The target is a cyclic nucleotide-binding domain-containing protein from Pseudomonadota. Its site is a mostly helical surface, with nonpolar patches bordered by arginines, loops and strands. The binder is a 68-residue minibinder with two helices joined by a loop.

Target sequence: MSAFGALPDTFIEKVLQFGELVHLEKGELLFRKGERPESFFIVLSGDITIYDDTDAGRHNIRTTDIGESLGFPAMIALRPRMFSSVANCDCLVLRITSQHFAELYEWNLPQFAIFYMNLSRDMSRFLRNCAGVSDENDAVSD

Starting binder: NERDERLVEFIRMFLILFIEALEIFEEGDFDDDGGFSDEMIEIVHELEELVEEFPEFMREEEEEEEEE

Predicted starting complex, target first:
Amino acid sequence: MSAFGALPDTFIEKVLQFGELVHLEKGELLFRKGERPESFFIVLSGDITIYDDTDAGRHNIRTTDIGESLGFPAMIALRPRMFSSVANCDCLVLRITSQHFAELYEWNLPQFAIFYMNLSRDMSRFLRNCAGVSDENDAVSD
Amino acid sequence: NERDERLVEFIRMFLILFIEALEIFEEGDFDDDGGFSDEMIEIVHELEELVEEFPEFMREEEEEEEEE
């Protein structure tokens, strides 16, 4: 499901004007666990894996694909990044700051609400994936 | 206006529930099997209901605008 679903071109253009295009090479980190979140991201090209490094090893939480968002949960909840993220290939992402996100709310609340609910679908999926991060499940699991 | 108030309520309700879910996750309140606790399952269900209700709300707003 795309973060831009059901949004008119004028809103998408505003988001693109606010956002910063960020290029990543394979293996480059987008954000690290423990960082203070000031932004979230939408994948425009490539894919990015969200993962956790624990004493038991690295565990993949979710891989984000084109049109999906990442980093929104920590930003909106005002909490440190819970996980790290890494580019699986050459990627292009759109970086949207918390300040610009708040400006969209003030600029066009109905369209902001649509955008917010698109991002909320990604957040719900994030929660389900968090439940699947048990280390013992990885050892023998599906 | 009433539309704006309802939109803000959807946004606020989702955020409140999401923060509650994060607090449960941070406390480590999962089953021994790695599944969701009963409390977490209910919160995720409520979040999903809010997401499902939102398109119907927006369809009603579109119908009102078309009546101009």

All structures and outcomes here are computed, not measured. Each mutant is made from the running best and compared with it. Substitutions are always in the binder.

Q: What does H45D, in the second helix, do?

A: The ranking is essentially unchanged, so it is not kept. His45 has no steady contact, while Asp45 forms a salt bridge with target Arg128. That arginine already pairs with binder Glu48, so another acid may add little.

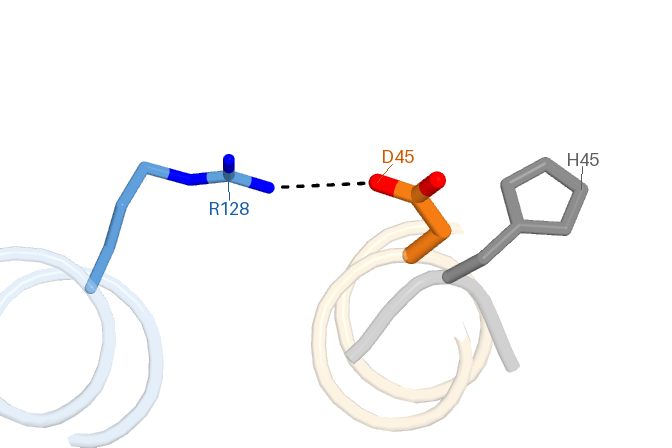
H45D beside target Arg128, with the old side chain gray, the new one orange and target residues blue. These views use one predicted model apiece and draw its polar contacts as dashes; a bond that most other predictions lack is treated as absent in the text.

Q: How do D32H and P55Q fare together?

A: They bring a large predicted gain, and this mutant becomes the running best. In the loop, His32 rests against target His59, where Asp32 had no lasting partner. Gln55 only grazes the target, as proline did, but may suit the second helix better. Contacts along the first helix also shift, and neither substitution can be credited alone.

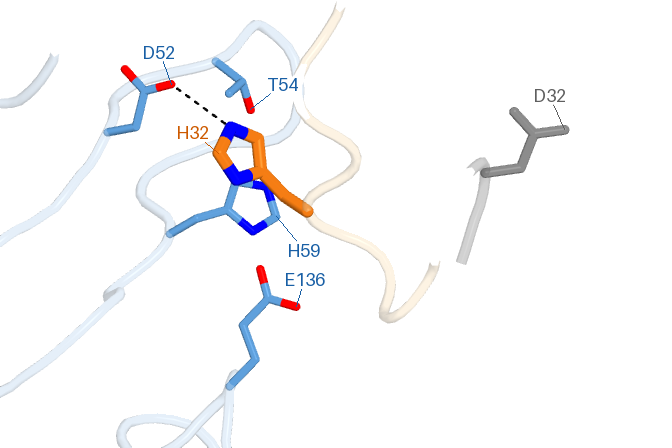
D32H, with the old binder laid onto the new pose, near target Asp52, Thr54 and His59.

Q: What about V8G, E26I, F30I and E48D?

A: The mutant ranks far lower. Ile26 cannot keep the salt bridge to target Arg79, Ile30 scarcely reaches target Cys130, and Gly8 loses a faint contact and may loosen the first helix. Asp48 retains the glutamate's polar contacts, making it a less obvious suspect.

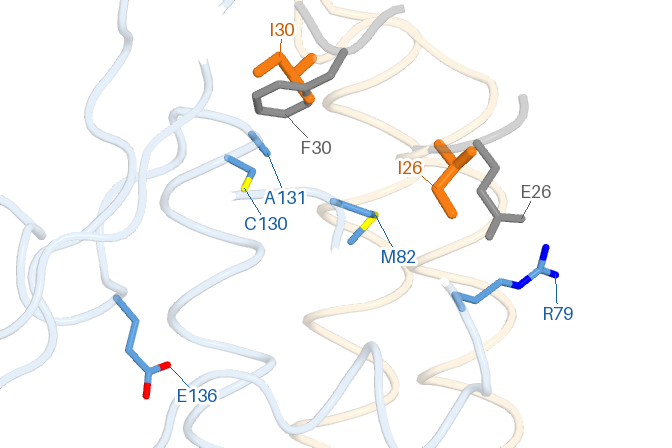
E26I and F30I with target Arg79, Met82 and Cys130.

Q: What happens with E48Y?

A: Predicted affinity decreases sharply. From the second helix, Glu48 hydrogen-bonds to target Ser124 and pairs with Arg128, whereas Tyr48 holds neither. This polar patch appears to want a negative charge.

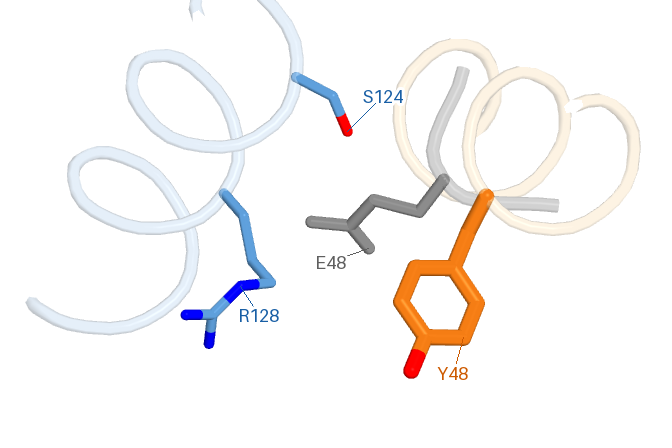
E48Y with target Ser124 and Arg128.

Q: And I11M, in the first helix?

A: It ranks about level and is set aside. Methionine keeps the isoleucine's contacts with target Phe112, Ala113 and Tyr116, reaches Tyr105 and adds a backbone hydrogen bond to Tyr116. Either nonpolar side chain seems adequate.

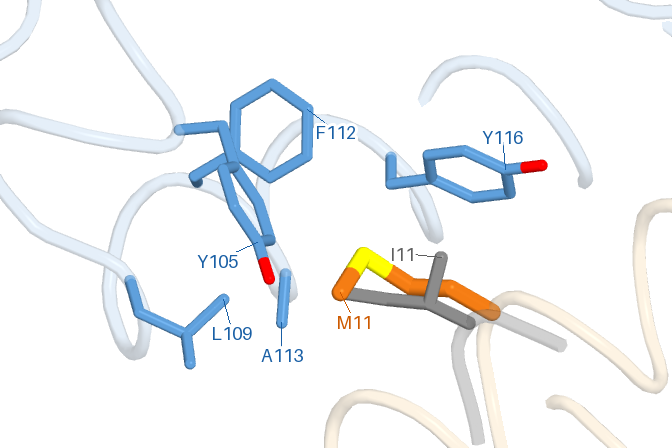
I11M among target Tyr105, Phe112, Ala113 and Tyr116.

Q: How does F18L with E23P compare?

A: The pair is expected to hurt. Phe18 lies among target Phe72, Ile76, Tyr116, Ser120 and Met123, and leucine keeps only Met123. Pro23 gives up the salt bridge to target Arg79 and may distort the first helix. Either could be responsible.

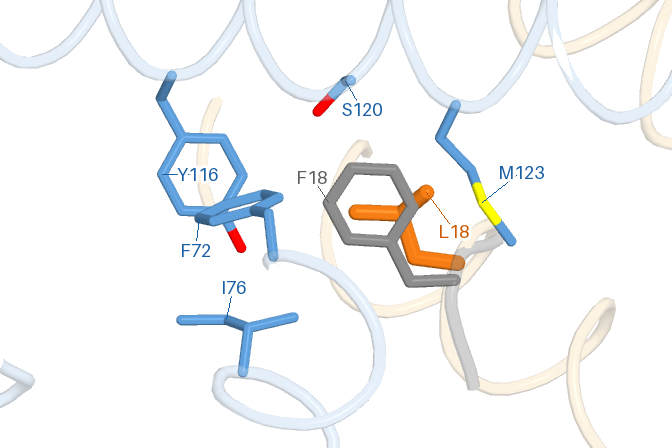
F18L with target Phe72, Ile76, Tyr116 and Met123.

Q: What follows from F14M and E23R?

A: The result is a large predicted loss. Met14 still meets target Tyr116 and Met117 but leaves Ser120. Arg23 loses the bridge to target Arg79 and plausibly is repelled by it, though the two effects cannot be separated.

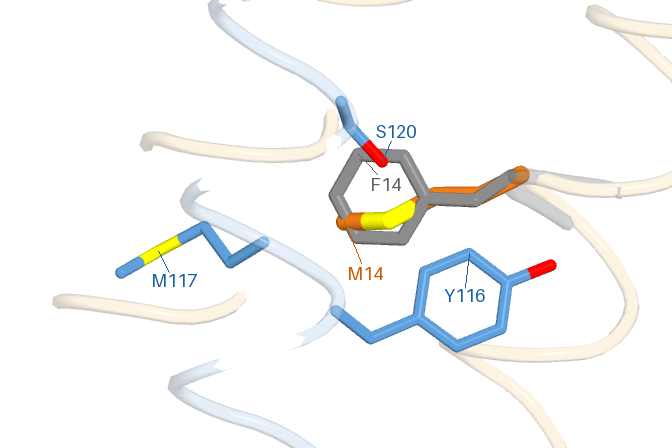
F14M with target Tyr116, Met117 and Ser120.

Q: Where do L7F and M40G rank?

A: They rank far lower. Phe7 touches the same target residues as leucine, Leu109, Pro110 and Ala113, but binder Phe18 slips off target Phe72 and Ile76. Gly40 abandons target Leu127 and may weaken the second helix.

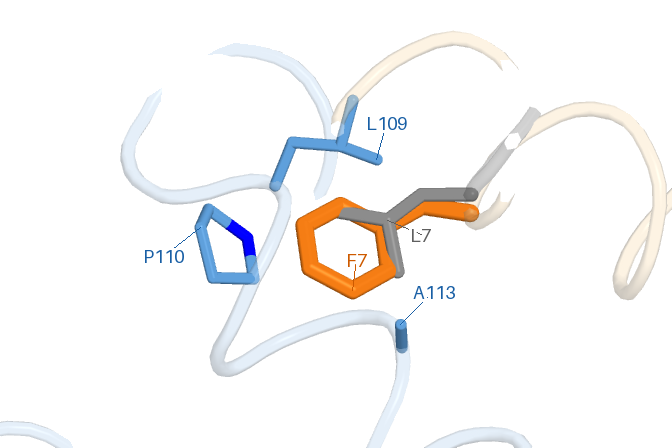
L7F against target Leu109, Pro110 and Ala113.

Q: What does M40L do?

A: Predicted affinity increases, making this the running best. Met40 leans on target Leu127, while Leu40 settles against Cys130 and Ala131. The branched, less flexible side chain probably fits this end of the target helix better.

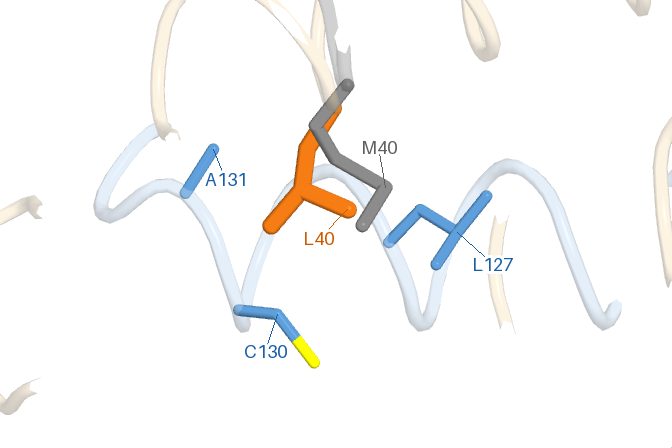
M40L with target Leu127, Cys130 and Ala131.

Q: What about L7W with F30Q?

A: This is computed to be strongly unfavorable. Trp7 finds no new partners, and polar Gln30 loses the loop's contact with target Cys130. As with Phe7, binder Phe18 leaves target Phe72, suggesting that a bulky ring at position 7 displaces the first helix, although neither ring is tested alone.

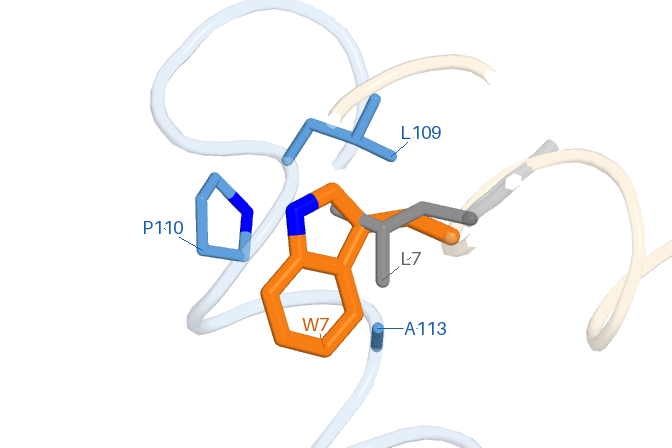
L7W against target Leu109, Pro110 and Ala113.

Q: How do I11T, F14N, L22T and V51G fare?

A: Predicted affinity decreases steeply. Thr11 loses target Phe112, Thr22 withdraws from Pro73 and Met82, and Gly51 releases Met117 and Arg121. Asn14 adds a hydrogen bond to target Ser120, which apparently cannot repay so much lost nonpolar packing.

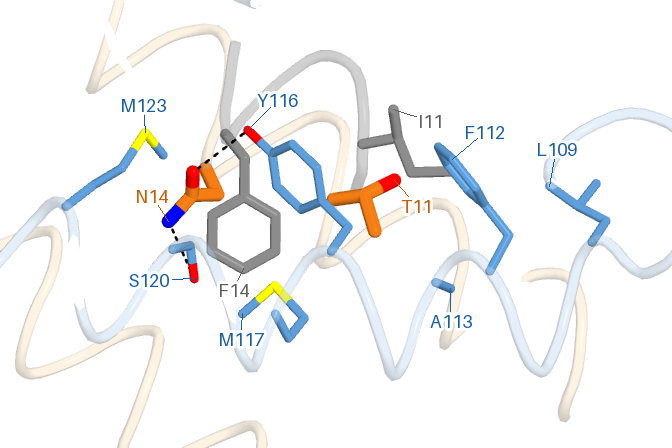
F14N and I11T with target Phe112, Tyr116, Met117 and Ser120.

Q: What does E48D do on its own?

A: There is no appreciable predicted change, and Glu48 stays. Aspartate maintains the salt bridge to target Arg128 and hydrogen-bonds to Ser124. Taken with the tyrosine result, this suggests that charge matters more here than exact length.

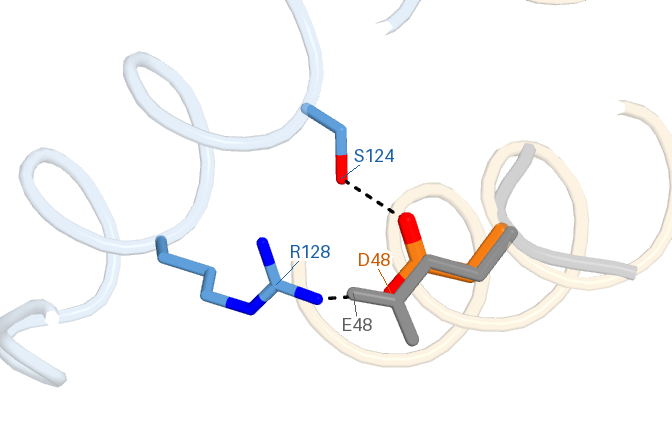
E48D with target Ser124 and Arg128.

Q: What comes of F18L, F25L, H45D and L47I?

A: The mutant ranks higher and becomes the running best. Leu18 retains target Phe72, Ser120 and Met123, and Leu25 keeps most of the ring's partners. Ile47 adds target Ser120 to Ser124, Asp45 has no steady contact, and binder Phe30 gains target Phe83. Smaller side chains may let the surfaces settle together, but no substitution is isolated. Leucine at 18 is evidently acceptable in this setting, which casts suspicion on Pro23 in the earlier pair.

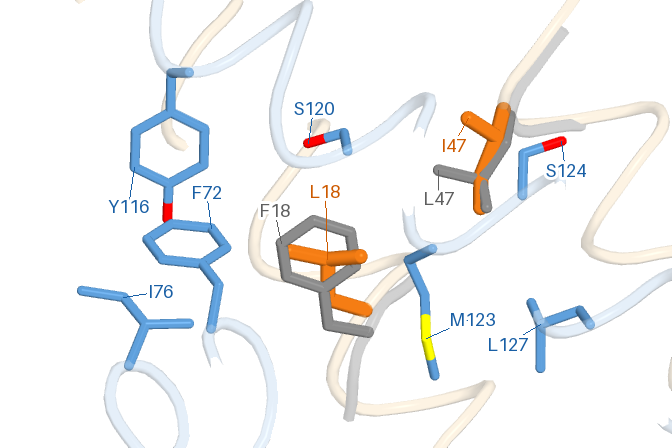
F18L and L47I with target Phe72, Ser120, Met123 and Ser124.

Q: What about L18Y with I47T?

A: This gives a predicted loss. Tyr18 reaches target Ile76 and Tyr116 and hydrogen-bonds to Ser120, but Thr47 lets go of Ser124, and binder Leu25 and Asp31 lose target Leu127 and His59, respectively. Local gains may come at the expense of the wider fit.

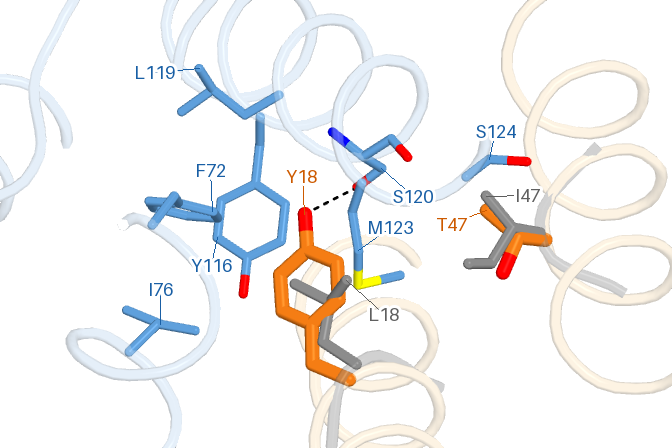
L18Y and I47T with target Phe72, Tyr116, Ser120 and Ser124.

Q: And I41L, in the second helix?

A: The ranking barely moves, so Ile41 remains. Both isomers rest on target Ala131, which seems indifferent to their branching. Binder Asp31 loses its hydrogen bond to target His59 without evident cost.

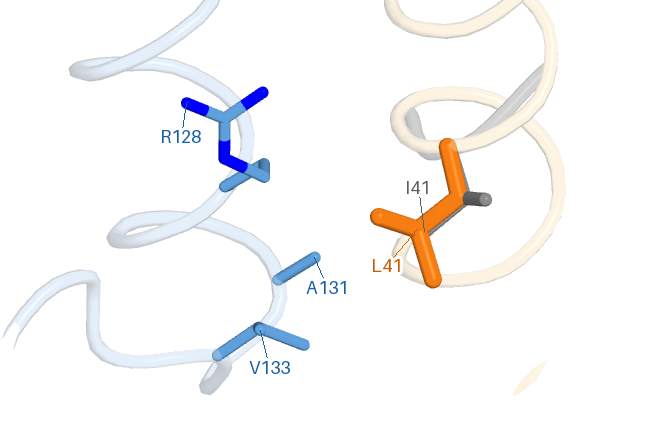
I41L near target Arg128, Ala131 and Val133.

Q: How do D4F, F14Y, D31I and I47L compare?

A: Together they are expected to hurt badly. Ile31 cannot make the loop's hydrogen bonds to target Thr54 and His59, and Leu47 only brushes the target. Phe4 adds target Pro110, and Tyr14 hydrogen-bonds to Ser120 and Ser124, but binder Leu18 comes away from target Phe72 and Ser120. The hydroxyl may disturb the central packing, though the cause is unresolved.

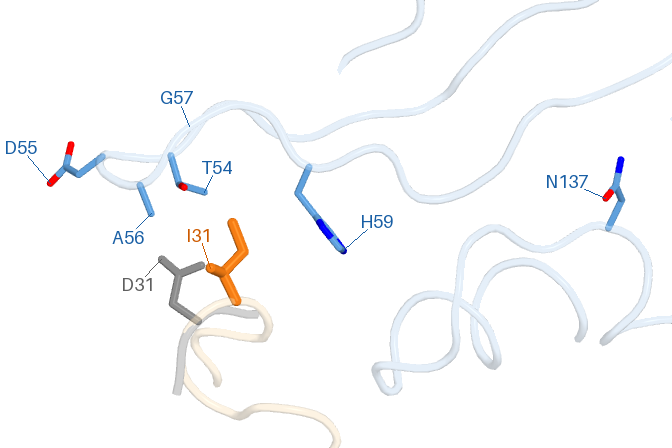
D31I near target Thr54, Asp55 and His59.

Q: What does V51A do?

A: Predicted affinity holds steady, and Val51 is retained. Alanine still touches target Met117 and Arg121, unlike the earlier glycine, so a methyl group seems sufficient at this point on the second helix.

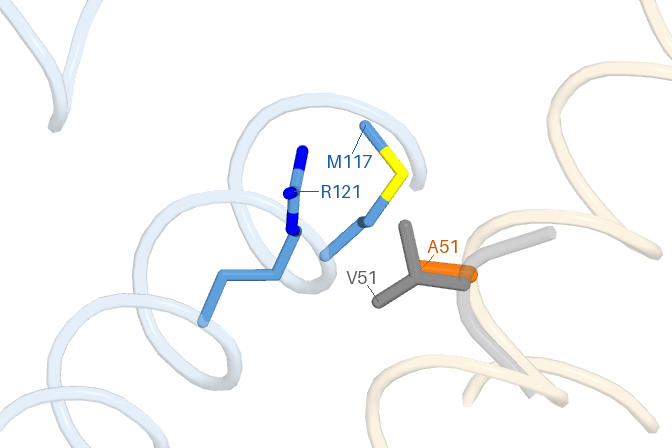
V51A with target Met117 and Arg121.

Q: What about R3F, F30L, D31S and S37I?

A: The mutant ranks about the same and is not adopted. Phe3 rests on target Pro110, and Ile37 on Ala131, as serine did. Leu30 keeps target Phe83 but loses His59, Ile61 and Cys130, while Ser31 drops the loop's hydrogen bonds. Those contacts may be dispensable, or offset by the other changes.

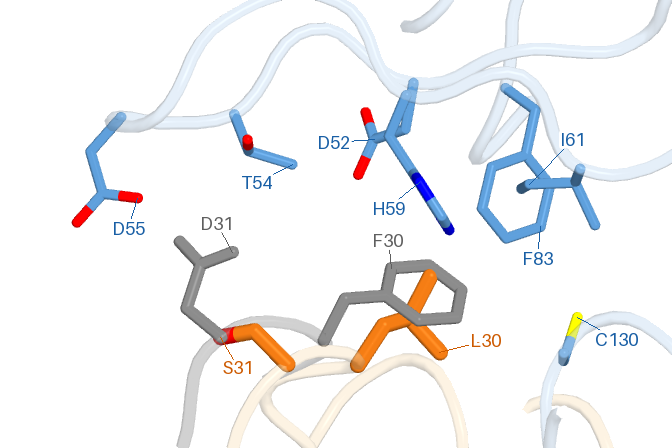
F30L and D31S with target Thr54, His59, Ile61, Phe83 and Cys130.

Q: How do L15D, D31E, I47R and Q55T fare?

A: They are computed to be highly unfavorable. Asp15 trades packing on target Ile76 for a hydrogen bond to Tyr116. Arg47 hydrogen-bonds to target Met117 and Ser120 but brings positive charge close to Arg121. Glu31 loses the loop's hydrogen bonds, and Thr55 leaves target Met117. Poorly placed charges are a likely cause, though none is tested alone.

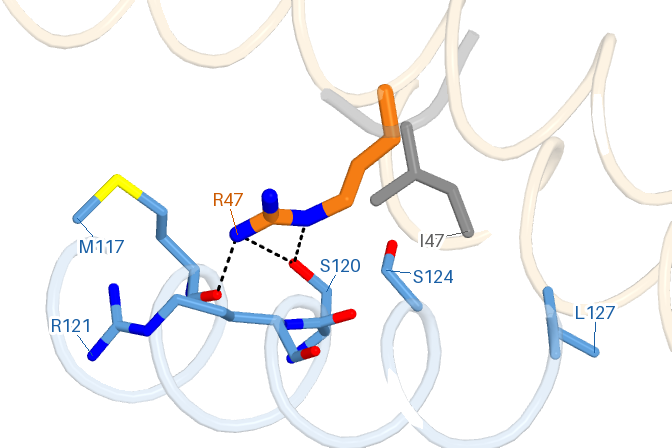
I47R with target Met117, Ser120 and Arg121.

The best design overall carries F18L, F25L, D32H, M40L, H45D, L47I and P55Q. It ranks far higher than the start, and its predicted interface is confident.

Final binder: NERDERLVEFIRMFLILLIEALEILEEGDFDHDGGFSDELIEIVDEIEELVEEFQEFMREEEEEEEEE

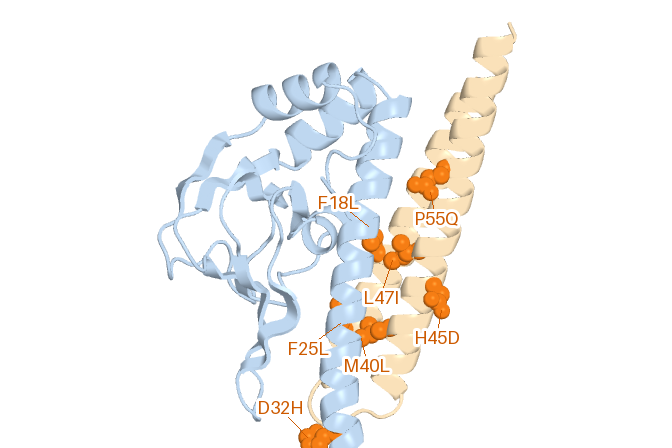
The final complex, with the target pale blue, the binder pale orange and side chains that differ from the start as orange spheres.

The predictions favor a continuous nonpolar face on the binder's first helix. Leu7, isoleucine or methionine at 11, and Phe14 follow the target from Leu109 to Ser120, while leucines at 15, 18, 22 and 25 cover target Ile76, Phe72, Pro73 and Phe83. On the second helix, they favor Leu40 against target Cys130 and Ala131, with Val44, Ile47, valine or alanine at 51, and Phe54 continuing the packing.

Around this core, the favored designs offer acids to the target's arginines: Glu23 and Glu26 for Arg79, and glutamate or aspartate at 48 for Arg128. Their loop carries His32 and a nonpolar residue at 30.

The clearest thing to avoid is replacing the acid at 48 with tyrosine. Combined substitutions also argue, less directly, against large rings at 7, glycine or proline within the helices, polar residues in the nonpolar face, and positive charge near the target's arginines. Extra hydrogen bonds alone do not ensure a predicted gain.